The target was a CRAL-TRIO domain-containing protein from Euteleostomi.

Target sequence: MEGLCGDDNSGRKVITFSCCRMPPSHQLNHTRLLEYLKYTLDQYVENDYTVVYFHYGLKSLNKPSLKWLQTAYKEFDRKYKKNLKALYVVHPTNFIKILWNIFKPLISHKFGKKITYLNYLSDLREHLKYDQLNIPQEVIRYHSGFS

Starting nanobody binder, numbered sequentially along the chain: QVQLVESGGGLVQAGGSLRLSCAVSGRNADKLVIGWFRQAPGKEREFVAGINLFIDLTYVADSAKGRFTISRDNAKNSVYLQMDSLKPEDTALYYCAAARPSLFIGPPPESQYDYWGQGTQVTVSS

Folding the sequences together gives this model.
Amino acid sequence: MEGLCGDDNSGRKVITFSCCRMPPSHQLNHTRLLEYLKYTLDQYVENDYTVVYFHYGLKSLNKPSLKWLQTAYKEFDRKYKKNLKALYVVHPTNFIKILWNIFKPLISHKFGKKITYLNYLSDLREHLKYDQLNIPQEVIRYHSGFS
Amino acid sequence: QVQLVESGGGLVQAGGSLRLSCAVSGRNADKLVIGWFRQAPGKEREFVAGINLFIDLTYVADSAKGRFTISRDNAKNSVYLQMDSLKPEDTALYYCAAARPSLFIGPPPESQYDYWGQGTQVTVSS
């Protein structure tokens, strides 16, 4: 199960999402993608859960539209937002931080406190069982800073 | 319970074409991830092409890229593998397999395909 990767340090299930594994946007039916995400996540979000988001690999070719992101935020059931206890954004860029600032007035203050930016993969060890994560090789190579 | 029935295999000359069919039935069949795999004698089974029926996302292995196309017929709930420009090295037993949807939207690893057809033989002669 590539999206479900072990437990955090509080015993909550960890779901991973990796931008480098996203196909180009023109290959996706984005309405069906939202339905797919709801269908696949529903069983995992009935209890408290943690998300690790690997931002590396997001490109203009595979990035979602702002309209789709707004629709997704509105379409997800309250339980998805309530039961999310932590969102770790790994290797953030200025783009994702700017995006957060655009959505910040539309998002509750309580939800915003769940987001943590991590610049180093090793920082995950403070929060979850790092050895249980299925980190994409591309993310590992990016982290190492190829000489 | 999910059932997969392959058809369309046969003997064809090099450079020719065949169209394999996989009839998919069972609970939530329209939400499955379907993969075509092949196994030549003495070789390990390998992924050829696949389609996530839920999101209409297709995948093609590098060895088949440009020659094989995967598609679906929603009315019949069938998946097709169109094989063009066939070569003798494409000779194999071709399997249709199904996996349940997961959070990973890429092609599932072979171990995640829980349902398998019985296979259909494709033989490409020179």

All structures and binding changes here were computed, not measured in the lab.

Predicted binding to the target after N52G/L57R/S102N was greatly reduced. In the binder's CDR2, N52 had only grazed target Y36, while L57 lay against target P23 and L28. In CDR3, S102 had made a backbone hydrogen bond to Y36. The mutant could not be placed reliably, so no single swap could be blamed. The starting binder remained the parent sequence, the best so far and the basis for the next mutant.

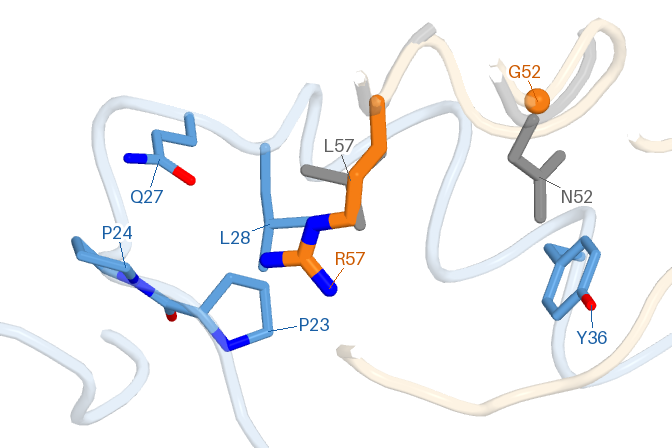
Binder swaps L57R and N52G overlaid on the parent's pose near target P23, L28 and Y36, with old side chains gray, new ones orange and target residues blue. In every panel, a dashed line is a polar contact in that particular model; a bond that most other predictions lack is treated as absent in the text.

For I55V/L57M/L103D, the computed verdict was much worse binding, again without a dependable pose. Binder I55 had rested on target R32 and Y36, and binder L103 among target G3, I15, T40, L41 and Y44. Burying a charge in that largely nonpolar site may have been costly, although the other swaps could have contributed.

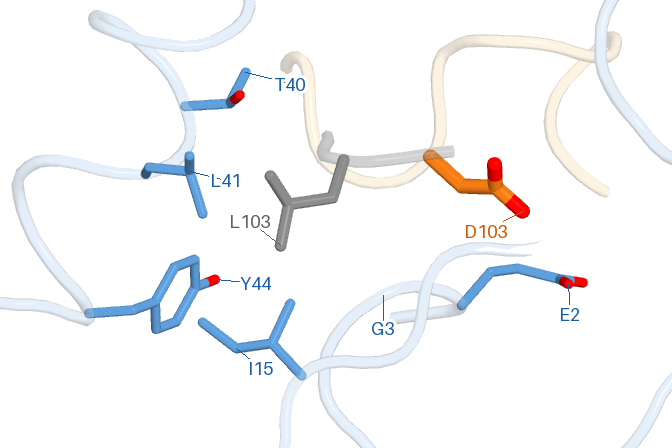
Binder L103D overlaid on the parent's pose near target I15, T40, L41 and Y44.

The F54T mutant's predicted affinity fell steeply. In CDR2, F54 had contacted target E35, Y36 and Y39 while its backbone hydrogen-bonded to R32. This swap alone left no convincing pose, suggesting that small, polar threonine could not replace the broad ring against the target's helix.

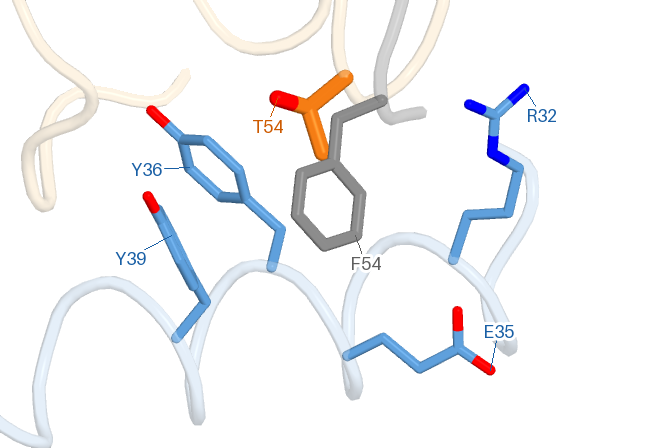
Binder F54T beside target R32, E35, Y36 and Y39.

N28P/L103E was modelled as unfavorable. Binder N28, in CDR1, had brushed target Y39, whereas proline made no lasting contact. Binder E103 touched only target M1 and G3, giving up I15, T40, L41 and Y44. The charge may have kept it out of that site, and a new backbone hydrogen bond from binder F104 to target Y36 did not compensate.

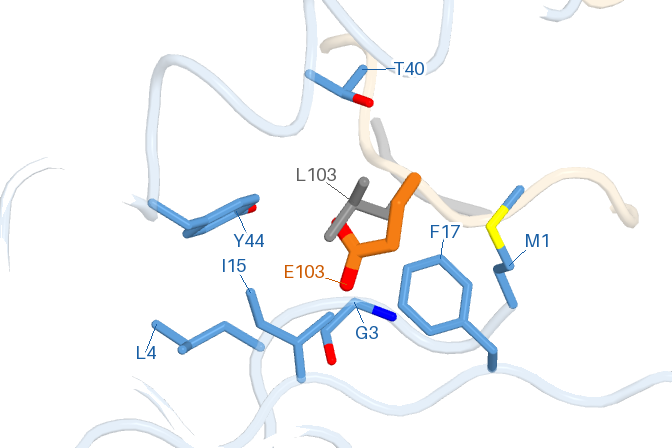
Binder L103E near target M1, G3, I15 and T40.

Taken together, F54L/L57M appeared to weaken predicted binding severely, and no reliable pose emerged. Both side chains stayed hydrophobic, but the ring facing target Y36 and Y39 was gone. Given F54T, its loss was the likelier cause.

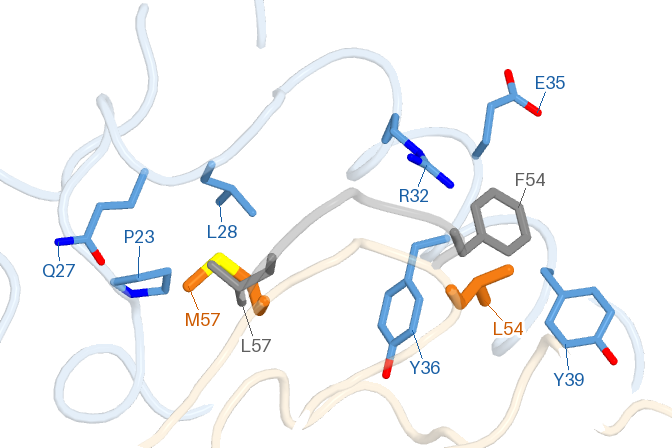
Binder F54L and L57M near target P23, L28, Y36 and Y39.

For D56L/L103V, expected binding was about level. Binder D56 had no regular partner, whereas leucine reached target R32, which also lay near the like charge of binder R72. Binder V103 kept most of the old leucine's contacts, trading target I15 for F17. The site seemed to tolerate a smaller uncharged residue, but the parent sequence stayed.

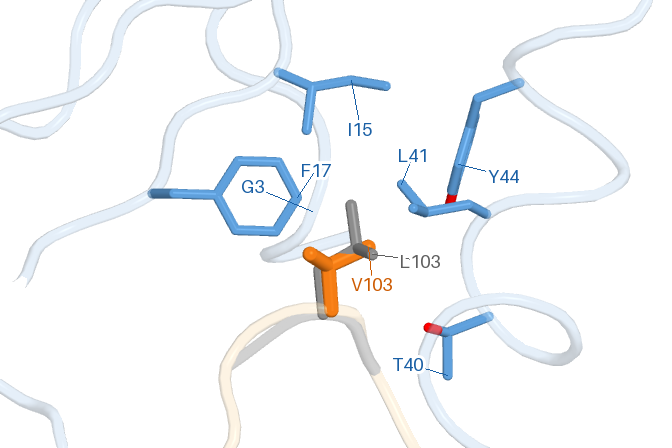
Binder L103V among target I15, F17, T40 and L41.

Predicted binding after N52R/L103N/Q112S improved. The longer binder R52 lay against target Y36 and hydrogen-bonded to it. Binder N103 touched target F17 and L41 and hydrogen-bonded to the backbone of T16, in a strand, which leucine's side chain cannot do. Binder S112 lost glutamine's faint contact with target E2. Elsewhere, binder N28 gained a hydrogen bond to target Y39, and binder S102 one to the backbone of E2. The credit could not yet be divided, and all three swaps entered the parent sequence.

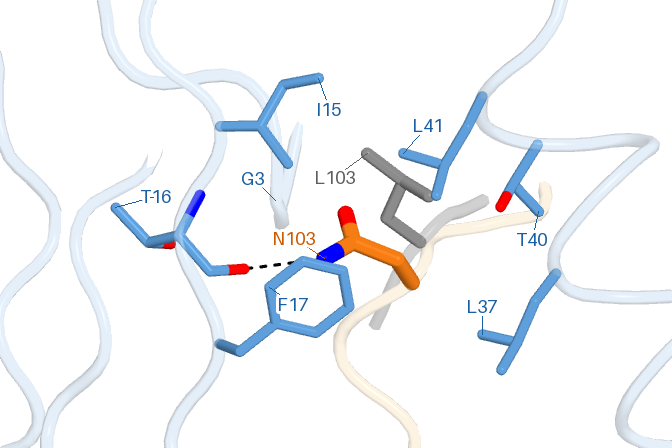
Binder L103N near target T16, F17 and L41.

The verdict on F54G/I55T/P101H was a large predicted loss, with no trustworthy pose. Binder F54, I55 and P101 had all pressed on target Y36, with I55 also touching L33 and P101 touching Y39. The swaps probably stripped too much nonpolar surface from the contact with this helix.

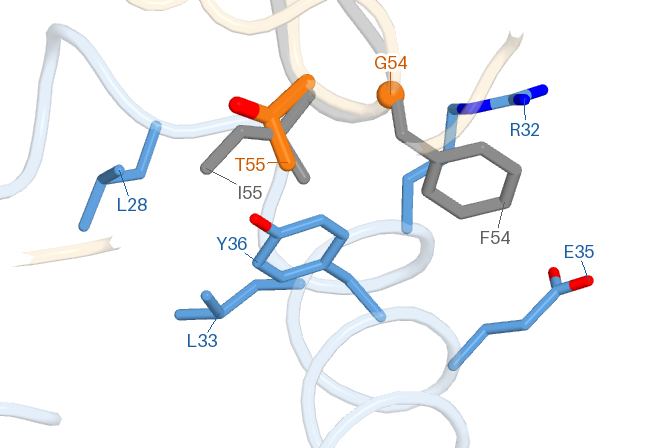
Binder I55T and F54G overlaid on the parent's pose near target R32, L33, E35 and Y36.

The K31R/N103L mutant's computed affinity dropped sharply. In CDR1, arginine met target Y39 just as lysine had. The restored binder L103 touched target G3, I15 and L41 but lost the hydrogen bond to T16, and binder S102 lost its bond to target E2. This pointed to asparagine's value at 103, though K31R was not tested separately.

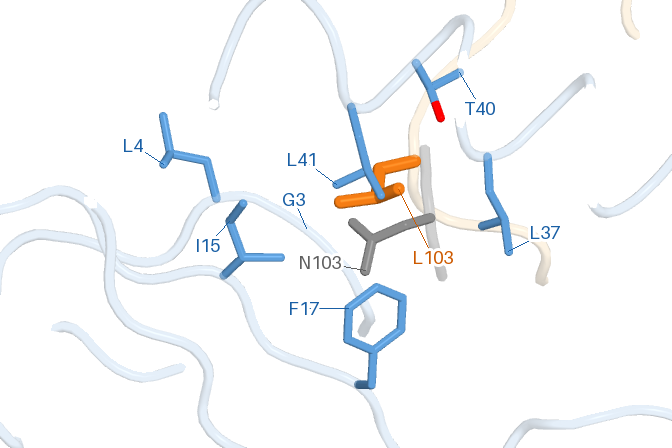
Binder N103L near target G3, I15, F17 and L41.

V33T/S102T/P109E had essentially no predicted effect and was not kept. Binder position 33 remained at the fringe of target Y36. Binder T102 kept the backbone hydrogen bond to Y36 but lost serine's contacts with target E2. Binder E109, in CDR3, formed a salt bridge with target R21 while approaching the like-charged E2, so gains and losses may have cancelled.

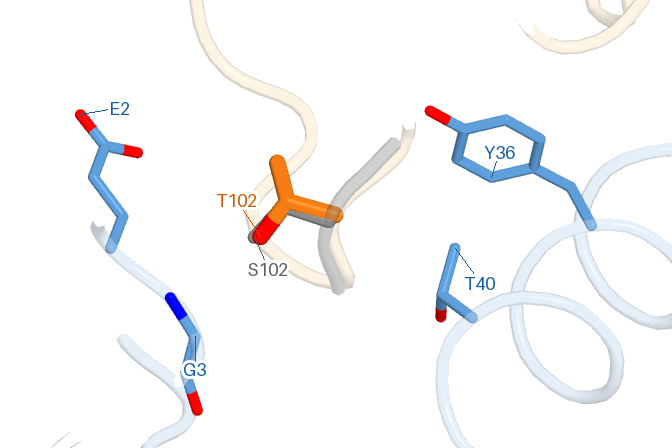
Binder S102T near target E2 and Y36.

As a set, F54Y/F104W/I105Y appeared to disfavor binding in the prediction. Binder Y54 kept phenylalanine's contacts and added a hydrogen bond to target E35. In CDR3, W104 left target E2 for G3, F17, L37, T40 and L41, while Y105 gained R21 but gave up isoleucine's contacts with L28, L33 and Y36. Binder S102 lost its hydrogen bonds too, suggesting that the bulkier rings had displaced the loop.

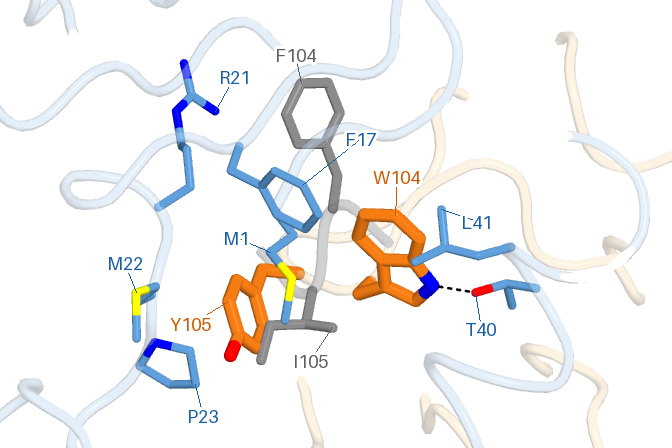
Binder I105Y and F104W near target F17, R21, M22, P23 and L41.

For K31E/S102F/N103L, predicted binding was far lower. The swaps reversed the charge beside target Y39 and removed the side chains that had hydrogen-bonded to the backbone of target E2 and T16. With no credible pose, their effects could not be separated.

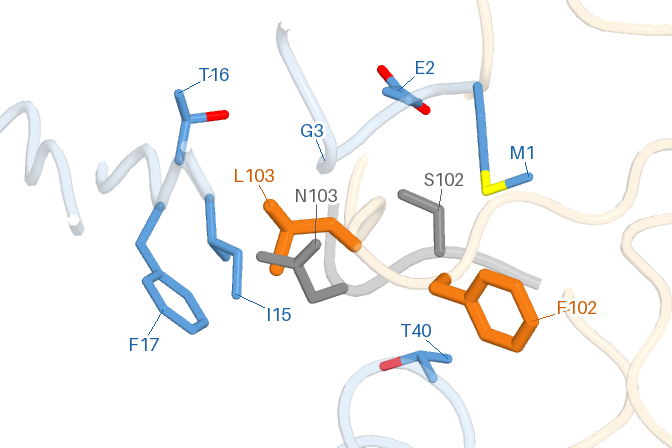
Binder N103L and S102F overlaid on the parent's pose near target E2, T16 and F17.

Modelled binding after I55L/P109H rose. Binder L55 covered target R32, L33 and Y36 as isoleucine had, and binder L57 picked up target Q27. Binder H109 made a backbone hydrogen bond to target E2, which proline had hardly reached. Replacing proline frees a backbone NH and loosens the loop, which may have helped, although neither swap was isolated. Both joined the parent sequence.

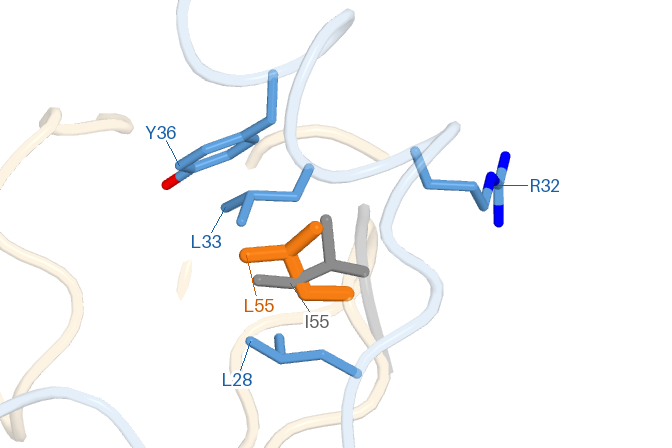
Binder I55L near target R32, L33 and Y36.

The computed verdict on H109M was steady binding. Methionine preserved the backbone hydrogen bond to target E2, so histidine's ring seemed dispensable. The parent sequence kept H109.

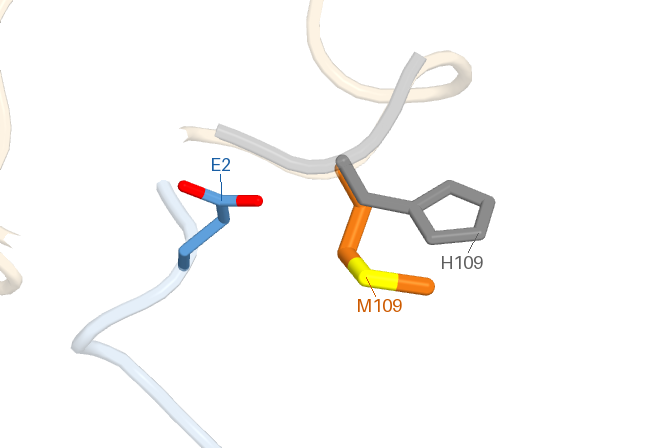
Binder H109M beside target E2.

The R52S mutant's expected affinity decreased. Serine only skimmed target Y36, losing arginine's hydrogen bond and close fit, and binder L55 slipped off target R32. This single swap supported a real contribution from R52, probably through its reach to the tyrosine.

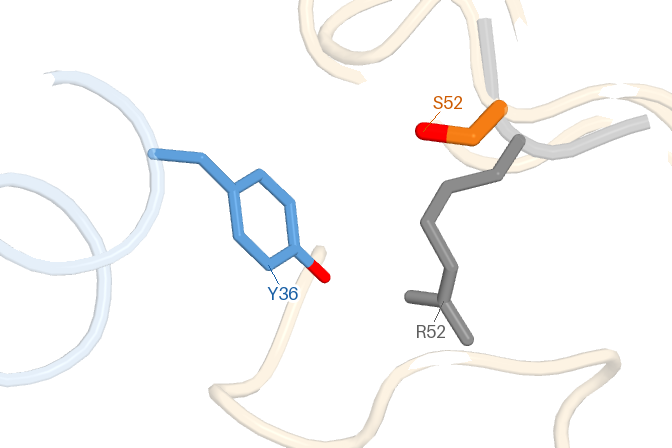
Binder R52S beside target Y36.

F104D was predicted to be favorable. Binder F104 had lain against target E2 and R21, and aspartate kept both contacts while adding a salt bridge to R21. Binder P107 gained a backbone hydrogen bond to R21 and binder K31 one to target Y36, although S102 lost its own bond to Y36. Pairing with the arginine plausibly explained why an acid suited 104 when mutants with acids at 103 had fared poorly. The swap was carried forward.

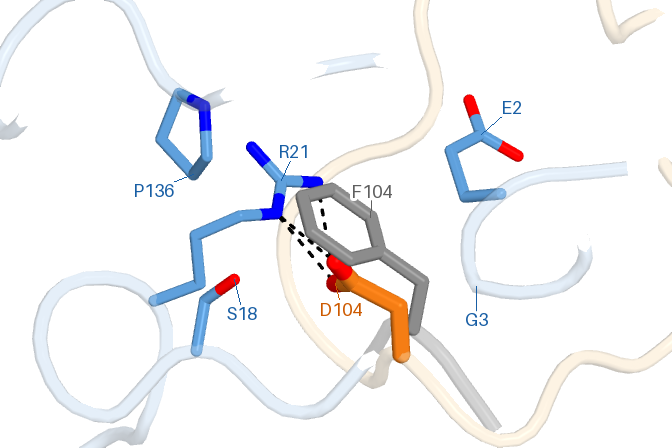
Binder F104D near target E2 and R21.

In combination, F54M/N103R/I105M appeared to disfavor modelled binding strongly. Binder M54 lost its packing against target R32 and E35, and M105 no longer reached L28 or Y36. Binder R103 hydrogen-bonded to the backbone of target G3 and T40 in place of T16. Those bonds and a new salt bridge from binder D56 to target R32 did not offset what was probably a poorer fit.

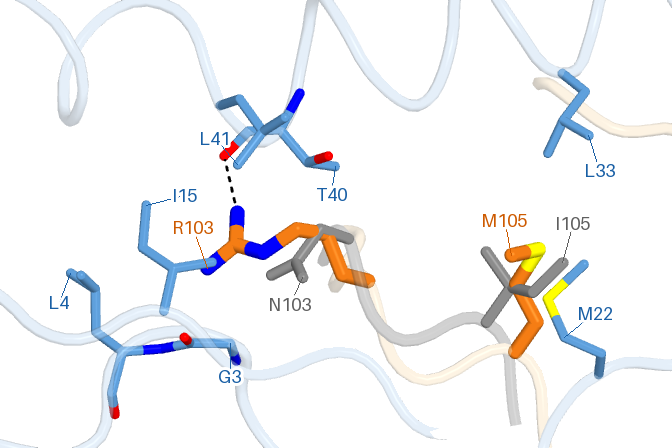
Binder N103R and I105M near target G3, M22, L33 and T40.

For F54K/N103R, computed binding was much lower, and the pose was unresolved. Long, positive side chains replaced the ring on target R32, E35 and Y36 and the compact amide at target T16. Either swap could have been responsible.

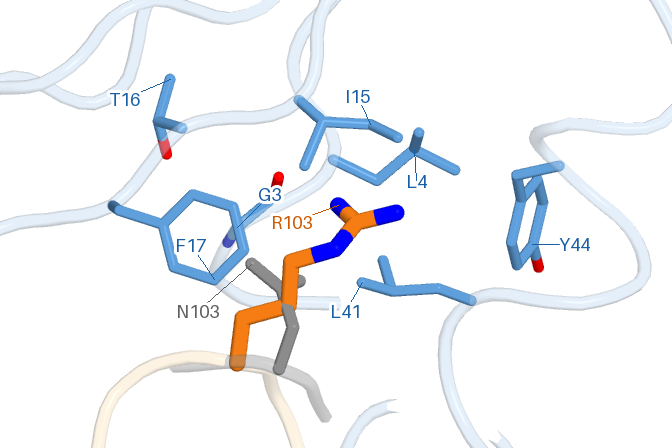
Binder N103R overlaid on the parent's pose near target I15, T16, F17 and L41.

The best design overall carried N52R/I55L/L103N/F104D/P109H/Q112S. Its interface was modelled with confidence, and its predicted binding was far better than that of the starting binder.

Final sequence: QVQLVESGGGLVQAGGSLRLSCAVSGRNADKLVIGWFRQAPGKEREFVAGIRLFLDLTYVADSAKGRFTISRDNAKNSVYLQMDSLKPEDTALYYCAAARPSNDIGPPHESSYDYWGQGTQVTVSS

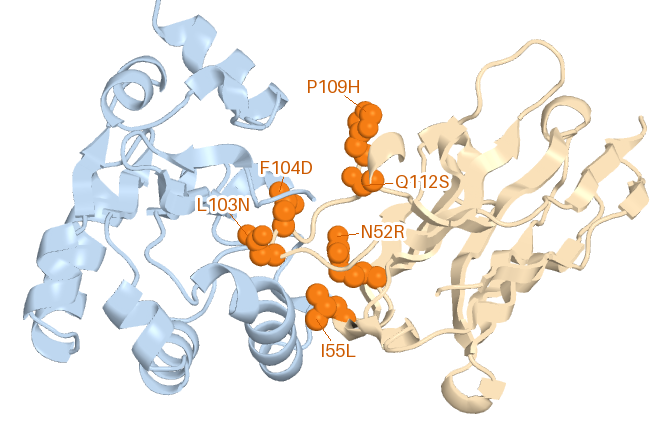
The final complex, with the target pale blue, the binder pale orange and side chains that differ from the start as orange spheres.

The predictions favored a binder that surrounded target Y36 and its helix with K31, a long hydrogen-bonding R52, an aromatic F54, a branched hydrophobic residue at 55 and P101. In CDR3, they favored a small neutral amide at 103 for the backbone of target T16, an acid at 104 for target R21, and isoleucine at 105 for the nonpolar patch around target M22, P23 and L33. At binder position 109, a backbone hydrogen bond to target E2 seemed to matter more than the side chain.

The clearest things to avoid were losing the ring at binder 54 and shortening R52. Charge at 103 and large rings at 104 and 105 also accompanied weaker predicted binding, although they were only tested alongside other swaps.